Designing a minibinder against holo-ACP synthase

The target is holo-ACP synthase from Bacillaceae.

Target sequence: MNGIGIDLVDVERIKTLYERWGIRPLQMIFTQEELNLTKSKTQDFNWNSLAGRYALKEAIIKSLPNTQIFSLKDIEILRGHSKEPVINLKGKAADSFSHLQWRCSISHDKNLATAIAMNIGGSQ

Starting binder: MSKKENLEESRRLLELIEEMFKKAEGSNVVTLSEIEPFFELLDEFYDSQDIDPSQDISFGEYSEEDPAKDMLKDELEDARRVLEKLQ

This is the structural model for those sequences.
Amino acid sequence: MNGIGIDLVDVERIKTLYERWGIRPLQMIFTQEELNLTKSKTQDFNWNSLAGRYALKEAIIKSLPNTQIFSLKDIEILRGHSKEPVINLKGKAADSFSHLQWRCSISHDKNLATAIAMNIGGSQ
Amino acid sequence: MSKKENLEESRRLLELIEEMFKKAEGSNVVTLSEIEPFFELLDEFYDSQDIDPSQDISFGEYSEEDPAKDMLKDELEDARRVLEKLQ
Repeated sequence: MNGIGIDLVDVERIKTLYERWGIRPLQMIFTQEELNLTKSKTQDFNWNSLAGRYALKEAIIKSLPNTQIFSLKDIEILRGHSKEPVINLKGKAADSFSHLQWRCSISHDKNLATAIAMNIGGSQ
Repeated sequence: MSKKENLEESRRLLELIEEMFKKAEGSNVVTLSEIEPFFELLDEFYDSQDIDPSQDISFGEYSEEDPAKDMLKDELEDARRVLEKLQ
């Protein structure tokens, strides 16, 4: 049983999805709210922020039993009052794991985004 | 490359795209491990026919439970239609 997960993502991988293939690969990964939160009024994405969100989604998956089937969009990363990441589970992920409480963090250095996720107070 | 050679390459690439889709369909969660190679193959498929596919065709319909798989399926179906028109 894993209660903690960590992941690292090359920010350029996320940016390249958009530069080469447009919005569709991002829409397979991120909810519209996540895209809105990271997009400026000039339509530019904050690639560090998107990559950090992806890293956190991966960290969350690693912290959970690996036999569950859900979409990356079921792990929605929102922004709290202090700009902290807030995990909002939806769909099948919520059906299975909505009882868990989370602690998480996202960090960046140069072209890397990293995230750690720990579920607290849940069983198993 | 002749038209016949381009068509054969397109058939080969479409078979690979179909295999990648089946792998994604069987995955517990569709991640970059499936999305990146799928789009690499799709890119090669359209390049082999010098085709600029229609951009924003099918995004008006969402599946909240597994939208990545549905979106990949739509891309595969679009590629199938292109190949059918070339034959």

Every structure and outcome here is a computer prediction, with no experiment behind it.

Trial 1. Q: The binder's loop residue Thr31 grazes the target's Tyr54, Glu58 and Leu72. Which direction does predicted binding move with T31I? A: Downward. Isoleucine grazes the same residues, but neighbouring Leu32 loses the target's Ile29. The bulkier side chain may unsettle the start of the binder's second helix.

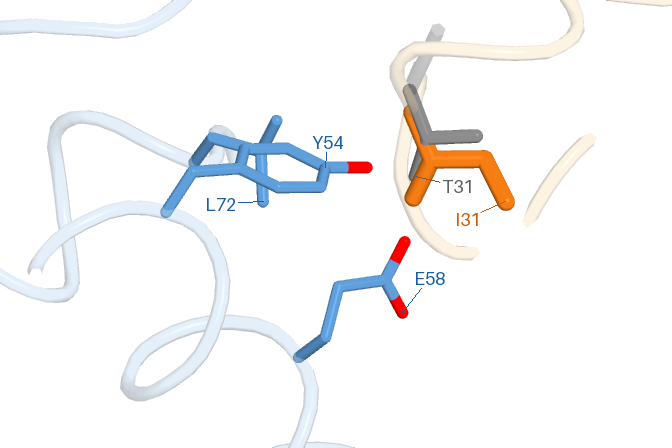
T31I beside the target's Tyr54, Glu58 and Leu72, with the old side chain gray, the new one orange and target residues blue. Here and below, any dashes link polar atoms that lie close in one sampled model; the description keeps to bonds found in a majority of the models.

Trial 2. Q: Phe39, in that helix, rests against the target's Trp21, Pro25 and Met28, while loop residue Tyr62 has no lasting contact. What is the predicted consequence of F39I+Y62R? A: Greatly reduced binding. The binder can no longer be placed reliably. Isoleucine may fill this hydrophobic patch poorly, though either edit could be responsible.

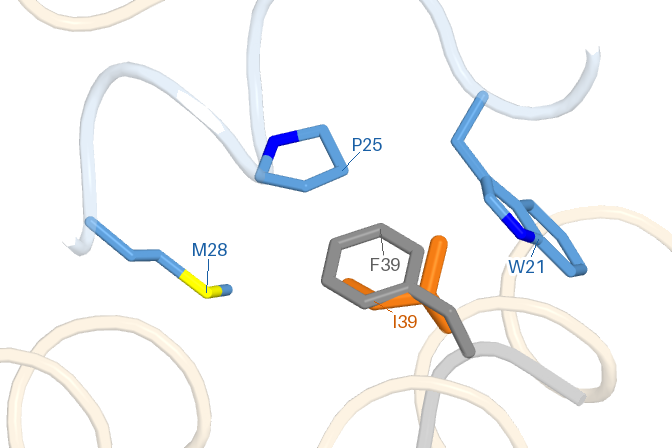
F39I with the target's Trp21, Pro25 and Met28.

Trial 3. Q: The binder's Glu64 lies in a loop, without a regular partner. Is the modelled effect of E64Q enhancing, neutral or detrimental? A: Neutral. Glutamine hydrogen-bonds to the target's Gln32, and its backbone to Lys73. Such polar bonds may merely replace bonds to water. The starting binder remains the parent sequence.

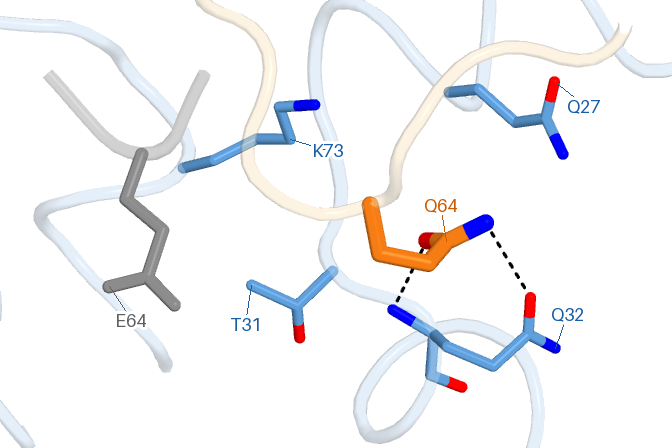
E64Q near the target's Gln32 and Lys73, with the old binder overlaid on the new pose.

Trial 4. Q: Glu36, in the binder's second helix, forms a salt bridge with the target's Arg13, and Tyr62 has no steady partner. Is predicted binding enhanced by E36D+Y62D? A: No, diminished. Asp36 keeps the bridge and Asp62 engages nothing, so the contacts offer no explanation. Aspartate's poorer fit to helices might contribute.

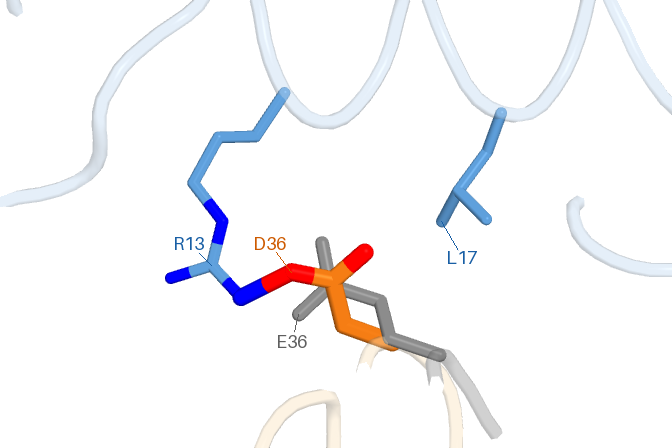
E36D with the target's Arg13 and Leu17.

Trial 5. Q: The binder's Phe39 covers the target's Trp21, Pro25 and Met28, and Met71, in its third helix, meets Gln27 and Met28. What does F39Y+M71F do to predicted affinity? A: Nothing meaningful. Both keep their partners, with Tyr39 adding the target's Leu17 and Phe71 its Arg24. These rings seem tolerated together, but the pair is not kept.

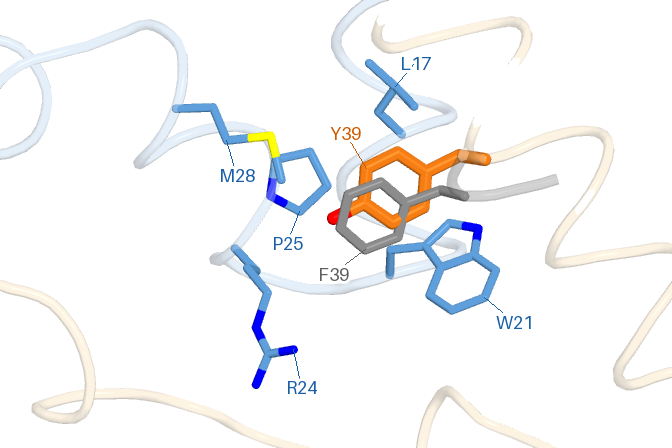
F39Y among the target's Leu17, Trp21, Pro25 and Met28.

Trial 6. Q: The binder's Glu36 pairs with the target's Arg13, loop residue Asp56 has no stable contact, and third-helix Leu72 touches the target's Met28. Is E36W+D56M+L72F a predicted gain, loss or neutral change? A: A large loss. No dependable arrangement of the complex emerges. Removing the salt bridge and crowding the interface with rings are plausible causes, but cannot be separated.

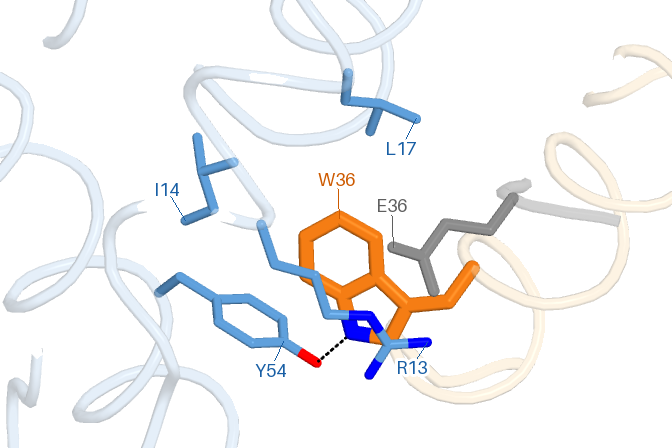
E36W near the target's Arg13, Ile14 and Leu17.

Trial 7. Q: Neither Ser54 nor Gly60, both in the binder's long loop, consistently touches the target. Which way does predicted binding move with S54L+G60E? A: Upward. Leu54 settles against the target's Arg20 and Trp21, while Glu60 finds no steady partner. Added hydrophobic cover probably helps, although Glu60 could act through loop shape. This becomes the parent sequence.

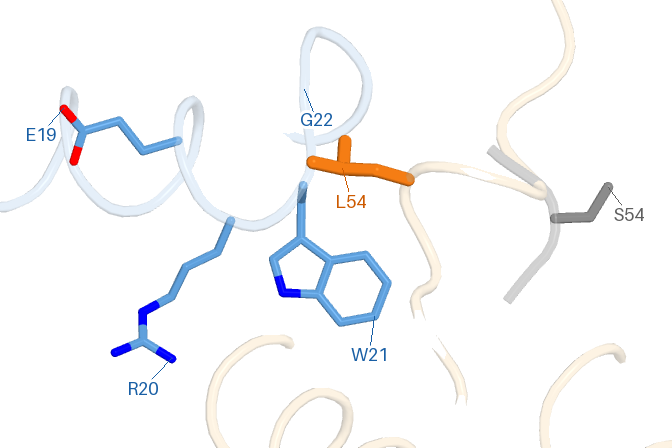
S54L by the target's Arg20 and Trp21, with the old binder overlaid on the new pose.

Trial 8. Q: The binder's Thr31 now leans on the target's Glu58 and Leu72. How would you summarise the predicted consequence of T31I here? A: Sharply reduced binding. Isoleucine retains only Glu58. The binder's Leu32 again loses the target's Ile29, and Asp66 drops a backbone hydrogen bond to Lys73, suggesting that the disturbance spreads.

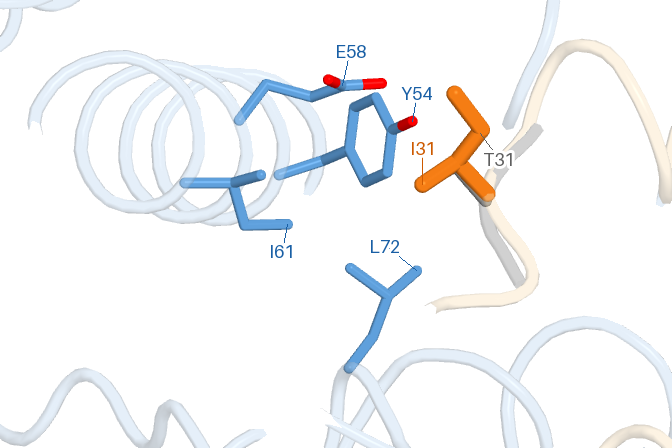
T31I with the target's Glu58, Ile61 and Leu72.

Trial 9. Q: The binder's Glu36 bridges to the target's Arg13, second-helix Leu42 touches Trp21, and Leu54 meets Arg20 and Trp21. How would you classify the modelled effect of E36A+L42D+L54F? A: Strongly detrimental. The binder's position becomes uncertain. Alanine cannot form the bridge and aspartate puts charge where a hydrophobic contact was, so the loss says little about Phe54 itself.

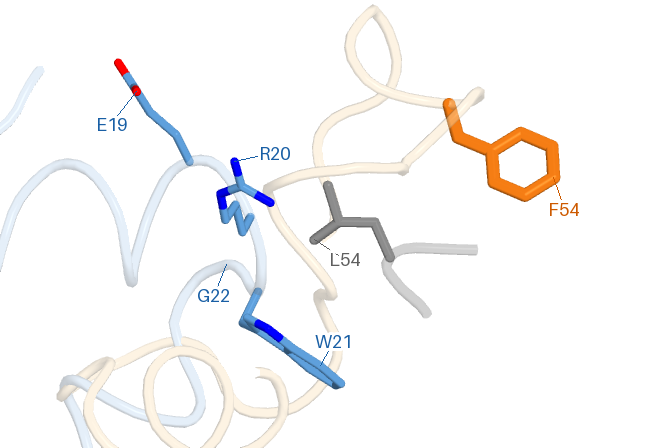
L54F near the target's Arg20 and Trp21, with the variant superimposed on the earlier design's pose.

Trial 10. Q: Phe45, in the binder's second helix, makes no persistent target contact. Does F45H enhance predicted binding? A: No, it greatly diminishes it. No trustworthy binding mode is found. Interface contacts cannot explain this, but phenylalanine may support the binder's own core in a way the more polar histidine cannot.

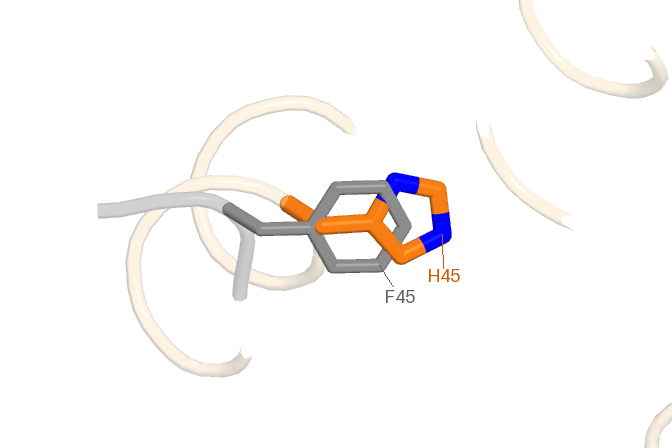
F45H, with no target residue near enough to draw.

Trial 11. Q: The binder's Phe39 now spans the target's Leu17, Trp21, Pro25 and Met28. What does F39W do to expected affinity? A: Lowers it. Tryptophan trades Leu17 for Arg24, and the binder's Leu32 loses the target's Ile29. The double ring seems too large for a site that tolerated tyrosine.

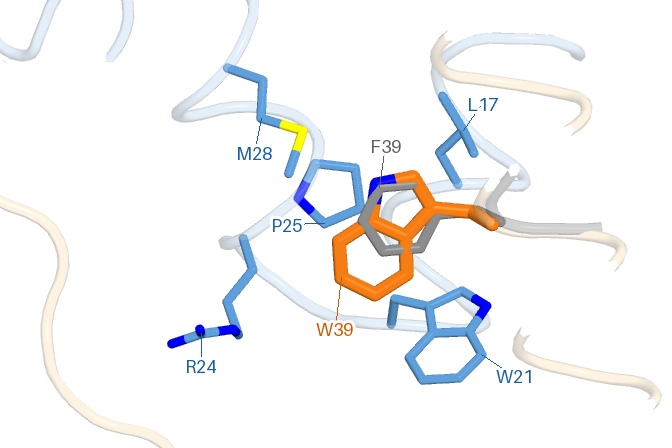
F39W among the target's Leu17, Trp21, Arg24, Pro25 and Met28.

Trial 12. Q: The binder's Glu36 lies along the target's Arg13 and pairs with its charge. Would you label E36F a predicted gain, loss or neutral change? A: A large loss. The ring touches the target's Arg13, Ile14 and Leu17, and the binder's Glu40 picks up a bridge to Arg13. However, binder Asn28 and Val29 lose contacts around the target's Phe70, suggesting that the added bulk displaces that loop.

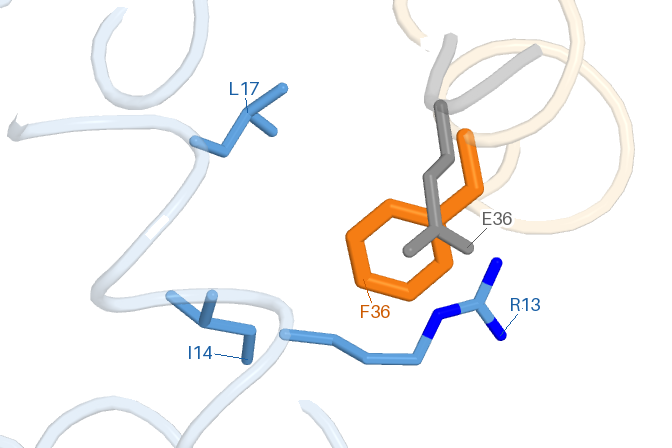
E36F against the target's Arg13, Ile14 and Leu17.

Trial 13. Q: Asp43, in the binder's second helix, forms a salt bridge with the target's Arg20 and touches Trp21. Where does predicted binding go with D43G? A: Upward. Glycine's backbone hydrogen-bonds to Arg20, and the binder's Asp47, a helical turn along, takes over the bridge. Removing the side chain probably lets the arginine settle more comfortably. D43G joins the parent sequence.

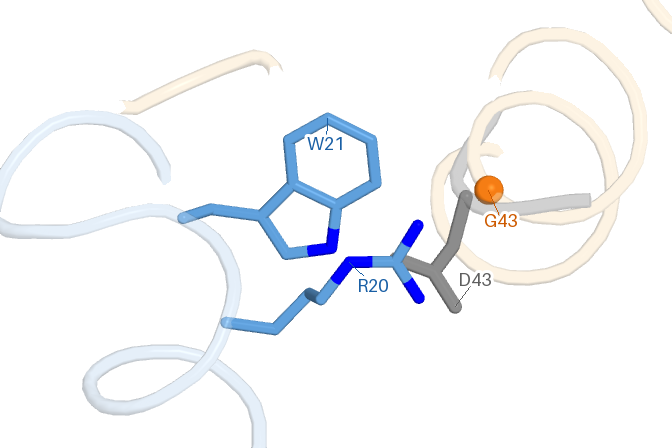
D43G beside the target's Arg20 and Trp21.

Trial 14. Q: The binder's Leu42 touches the target's Trp21, and third-helix Glu75 both rests on Arg24 and pairs with it. What consequence is predicted for L42A+E75D? A: Much reduced binding. Ala42 still reaches Trp21 and Asp75 keeps only the bridge, while binder Asn28 loses its backbone bond to the target's Phe70. Thinner hydrophobic packing may be the cause, but neither edit is isolated.

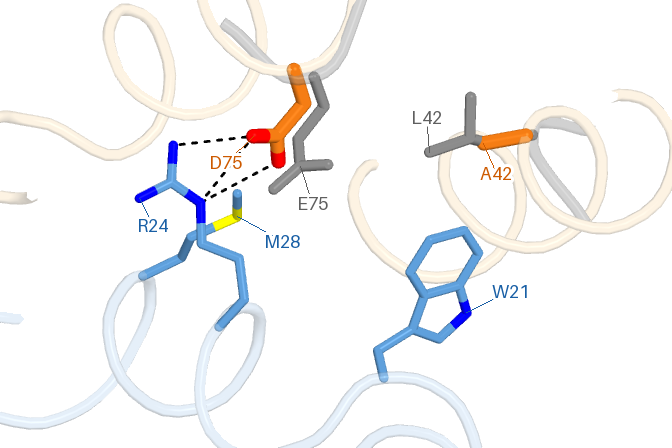
E75D and L42A with the target's Trp21, Arg24 and Met28.

Trial 15. Q: The binder's loop residue Asn28 hydrogen-bonds to the backbones of the target's Asn66 and Phe70 and touches Ile69. Glu75 pairs with the target's Arg24, and third-helix Arg80 has no steady partner. Is the modelled effect of N28K+E75D+R80K enhancing, neutral or detrimental? A: Enhancing. Lys28 only skims the target, Asp75 holds the bridge and Lys80 stays clear. Binder Val29, Phe59 and Glu64 gain the target's Ser71, Trp21 and Thr31, respectively. The loops may fit better, though no single edit can be credited. All three enter the parent sequence, and the presence of E75D points suspicion for the previous loss toward L42A.

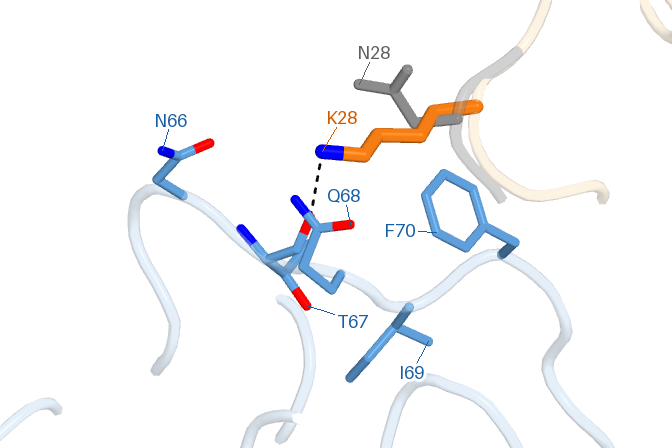
N28K alongside the target's Asn66, Thr67, Ile69 and Phe70.

Trial 16. Q: The binder's Leu42 contacts the target's Trp21, loop residue Glu61 has no regular partner, and third-helix Asp74 brushes Arg24. Is predicted binding enhanced by L42A+E61P+D74Q? A: No, severely diminished. None of the new residues holds a contact, the binder shifts, and Gly43 loses its bond to the target's Arg20. L42A is again suspect, although proline could also distort the loop.

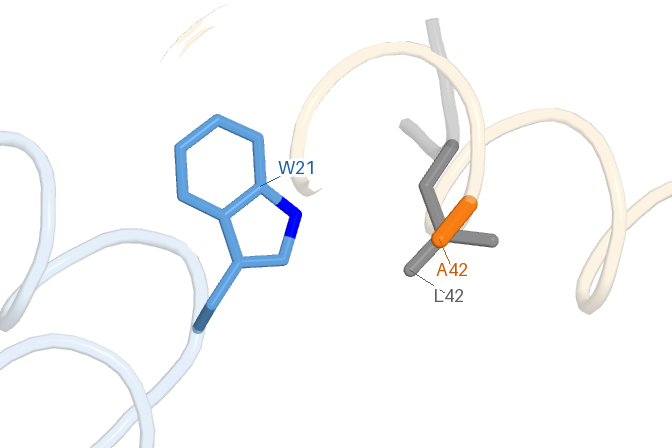
L42A next to the target's Trp21.

Trial 17. Q: In this parent sequence, Thr31 sits against the target's Leu72. What does T31I do to predicted affinity? A: Lowers it steeply. Isoleucine only grazes the target's Tyr54, Glu58 and Leu72, while binder Val29 loses Ser71 and Leu32 once more loses Ile29. The repetition suggests that this spot needs threonine's smaller size or its hydroxyl.

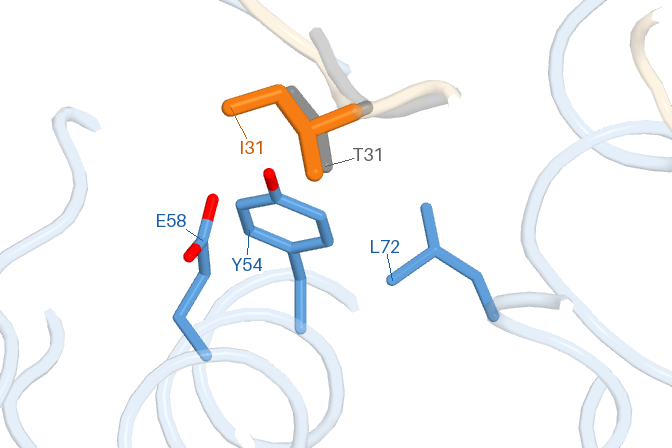
T31I near the target's Tyr54, Glu58 and Leu72.

Trial 18. Q: The binder's Glu36 bridges to the target's Arg13 and touches Leu17, Glu60 bonds to Arg24 through its backbone, and Met71 spans Arg24, Gln27 and Met28. Is E36N+E60Y+M71V a predicted gain, loss or neutral change? A: A loss. Asn36 hydrogen-bonds to Arg13 without a charge, Tyr60 preserves the backbone bond, and Val71 reaches only Met28. Lost charge pairing and reduced packing could both contribute.

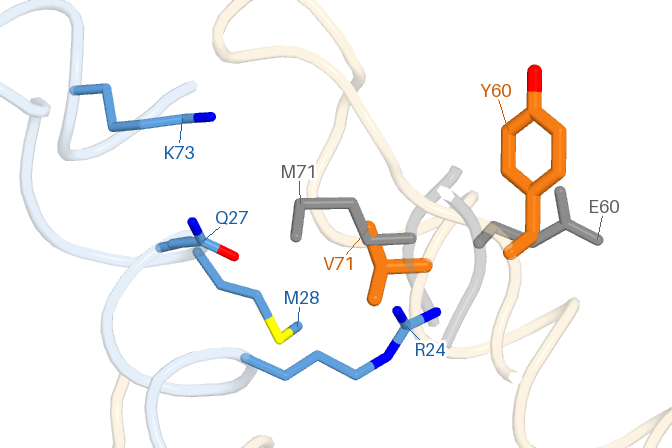
M71V and E60Y with the target's Arg24, Gln27 and Met28.

The best design comes from trial 15 and carries N28K+D43G+S54L+G60E+E75D+R80K. It is predicted to bind far better than the starting binder, with a confidently modelled interface.

Final binder: MSKKENLEESRRLLELIEEMFKKAEGSKVVTLSEIEPFFELLGEFYDSQDIDPLQDISFEEYSEEDPAKDMLKDDLEDAKRVLEKLQ

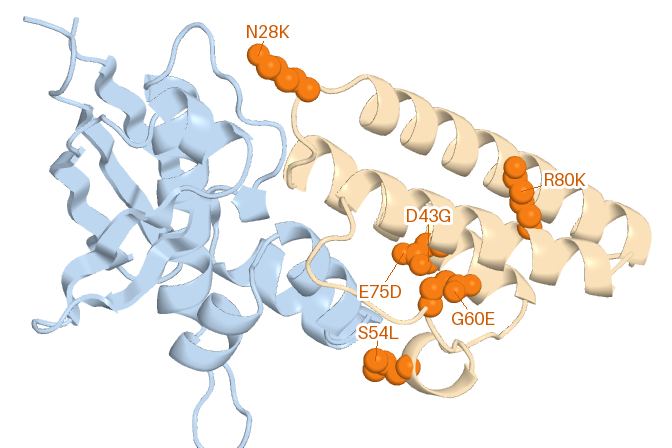
The final complex, with the target pale blue, the binder pale orange and side chains that differ from the start as orange spheres.

The predictions favor hydrophobic cover over the target's Trp21, Pro25, Met28 and Ile29. The binder supplies it with Leu32, Ile35, Leu42, Leu54, Leu72, a single aromatic ring at 39 and a long side chain at 71, while Val29 meets the target's Phe70 and Leu72. Around this patch, they favor acids facing the target's arginines: Glu36 for Arg13, Asp47 for Arg20 and Asp75 for Arg24, with glycine leaving room at binder position 43.

On the binder, the predictions argue against isoleucine at 31, tryptophan at 39, phenylalanine at 36 and histidine at 45, each tested alone. Other replacements of Glu36, and shrinking or charging Leu42, also look unfavorable, though only in combination with other edits.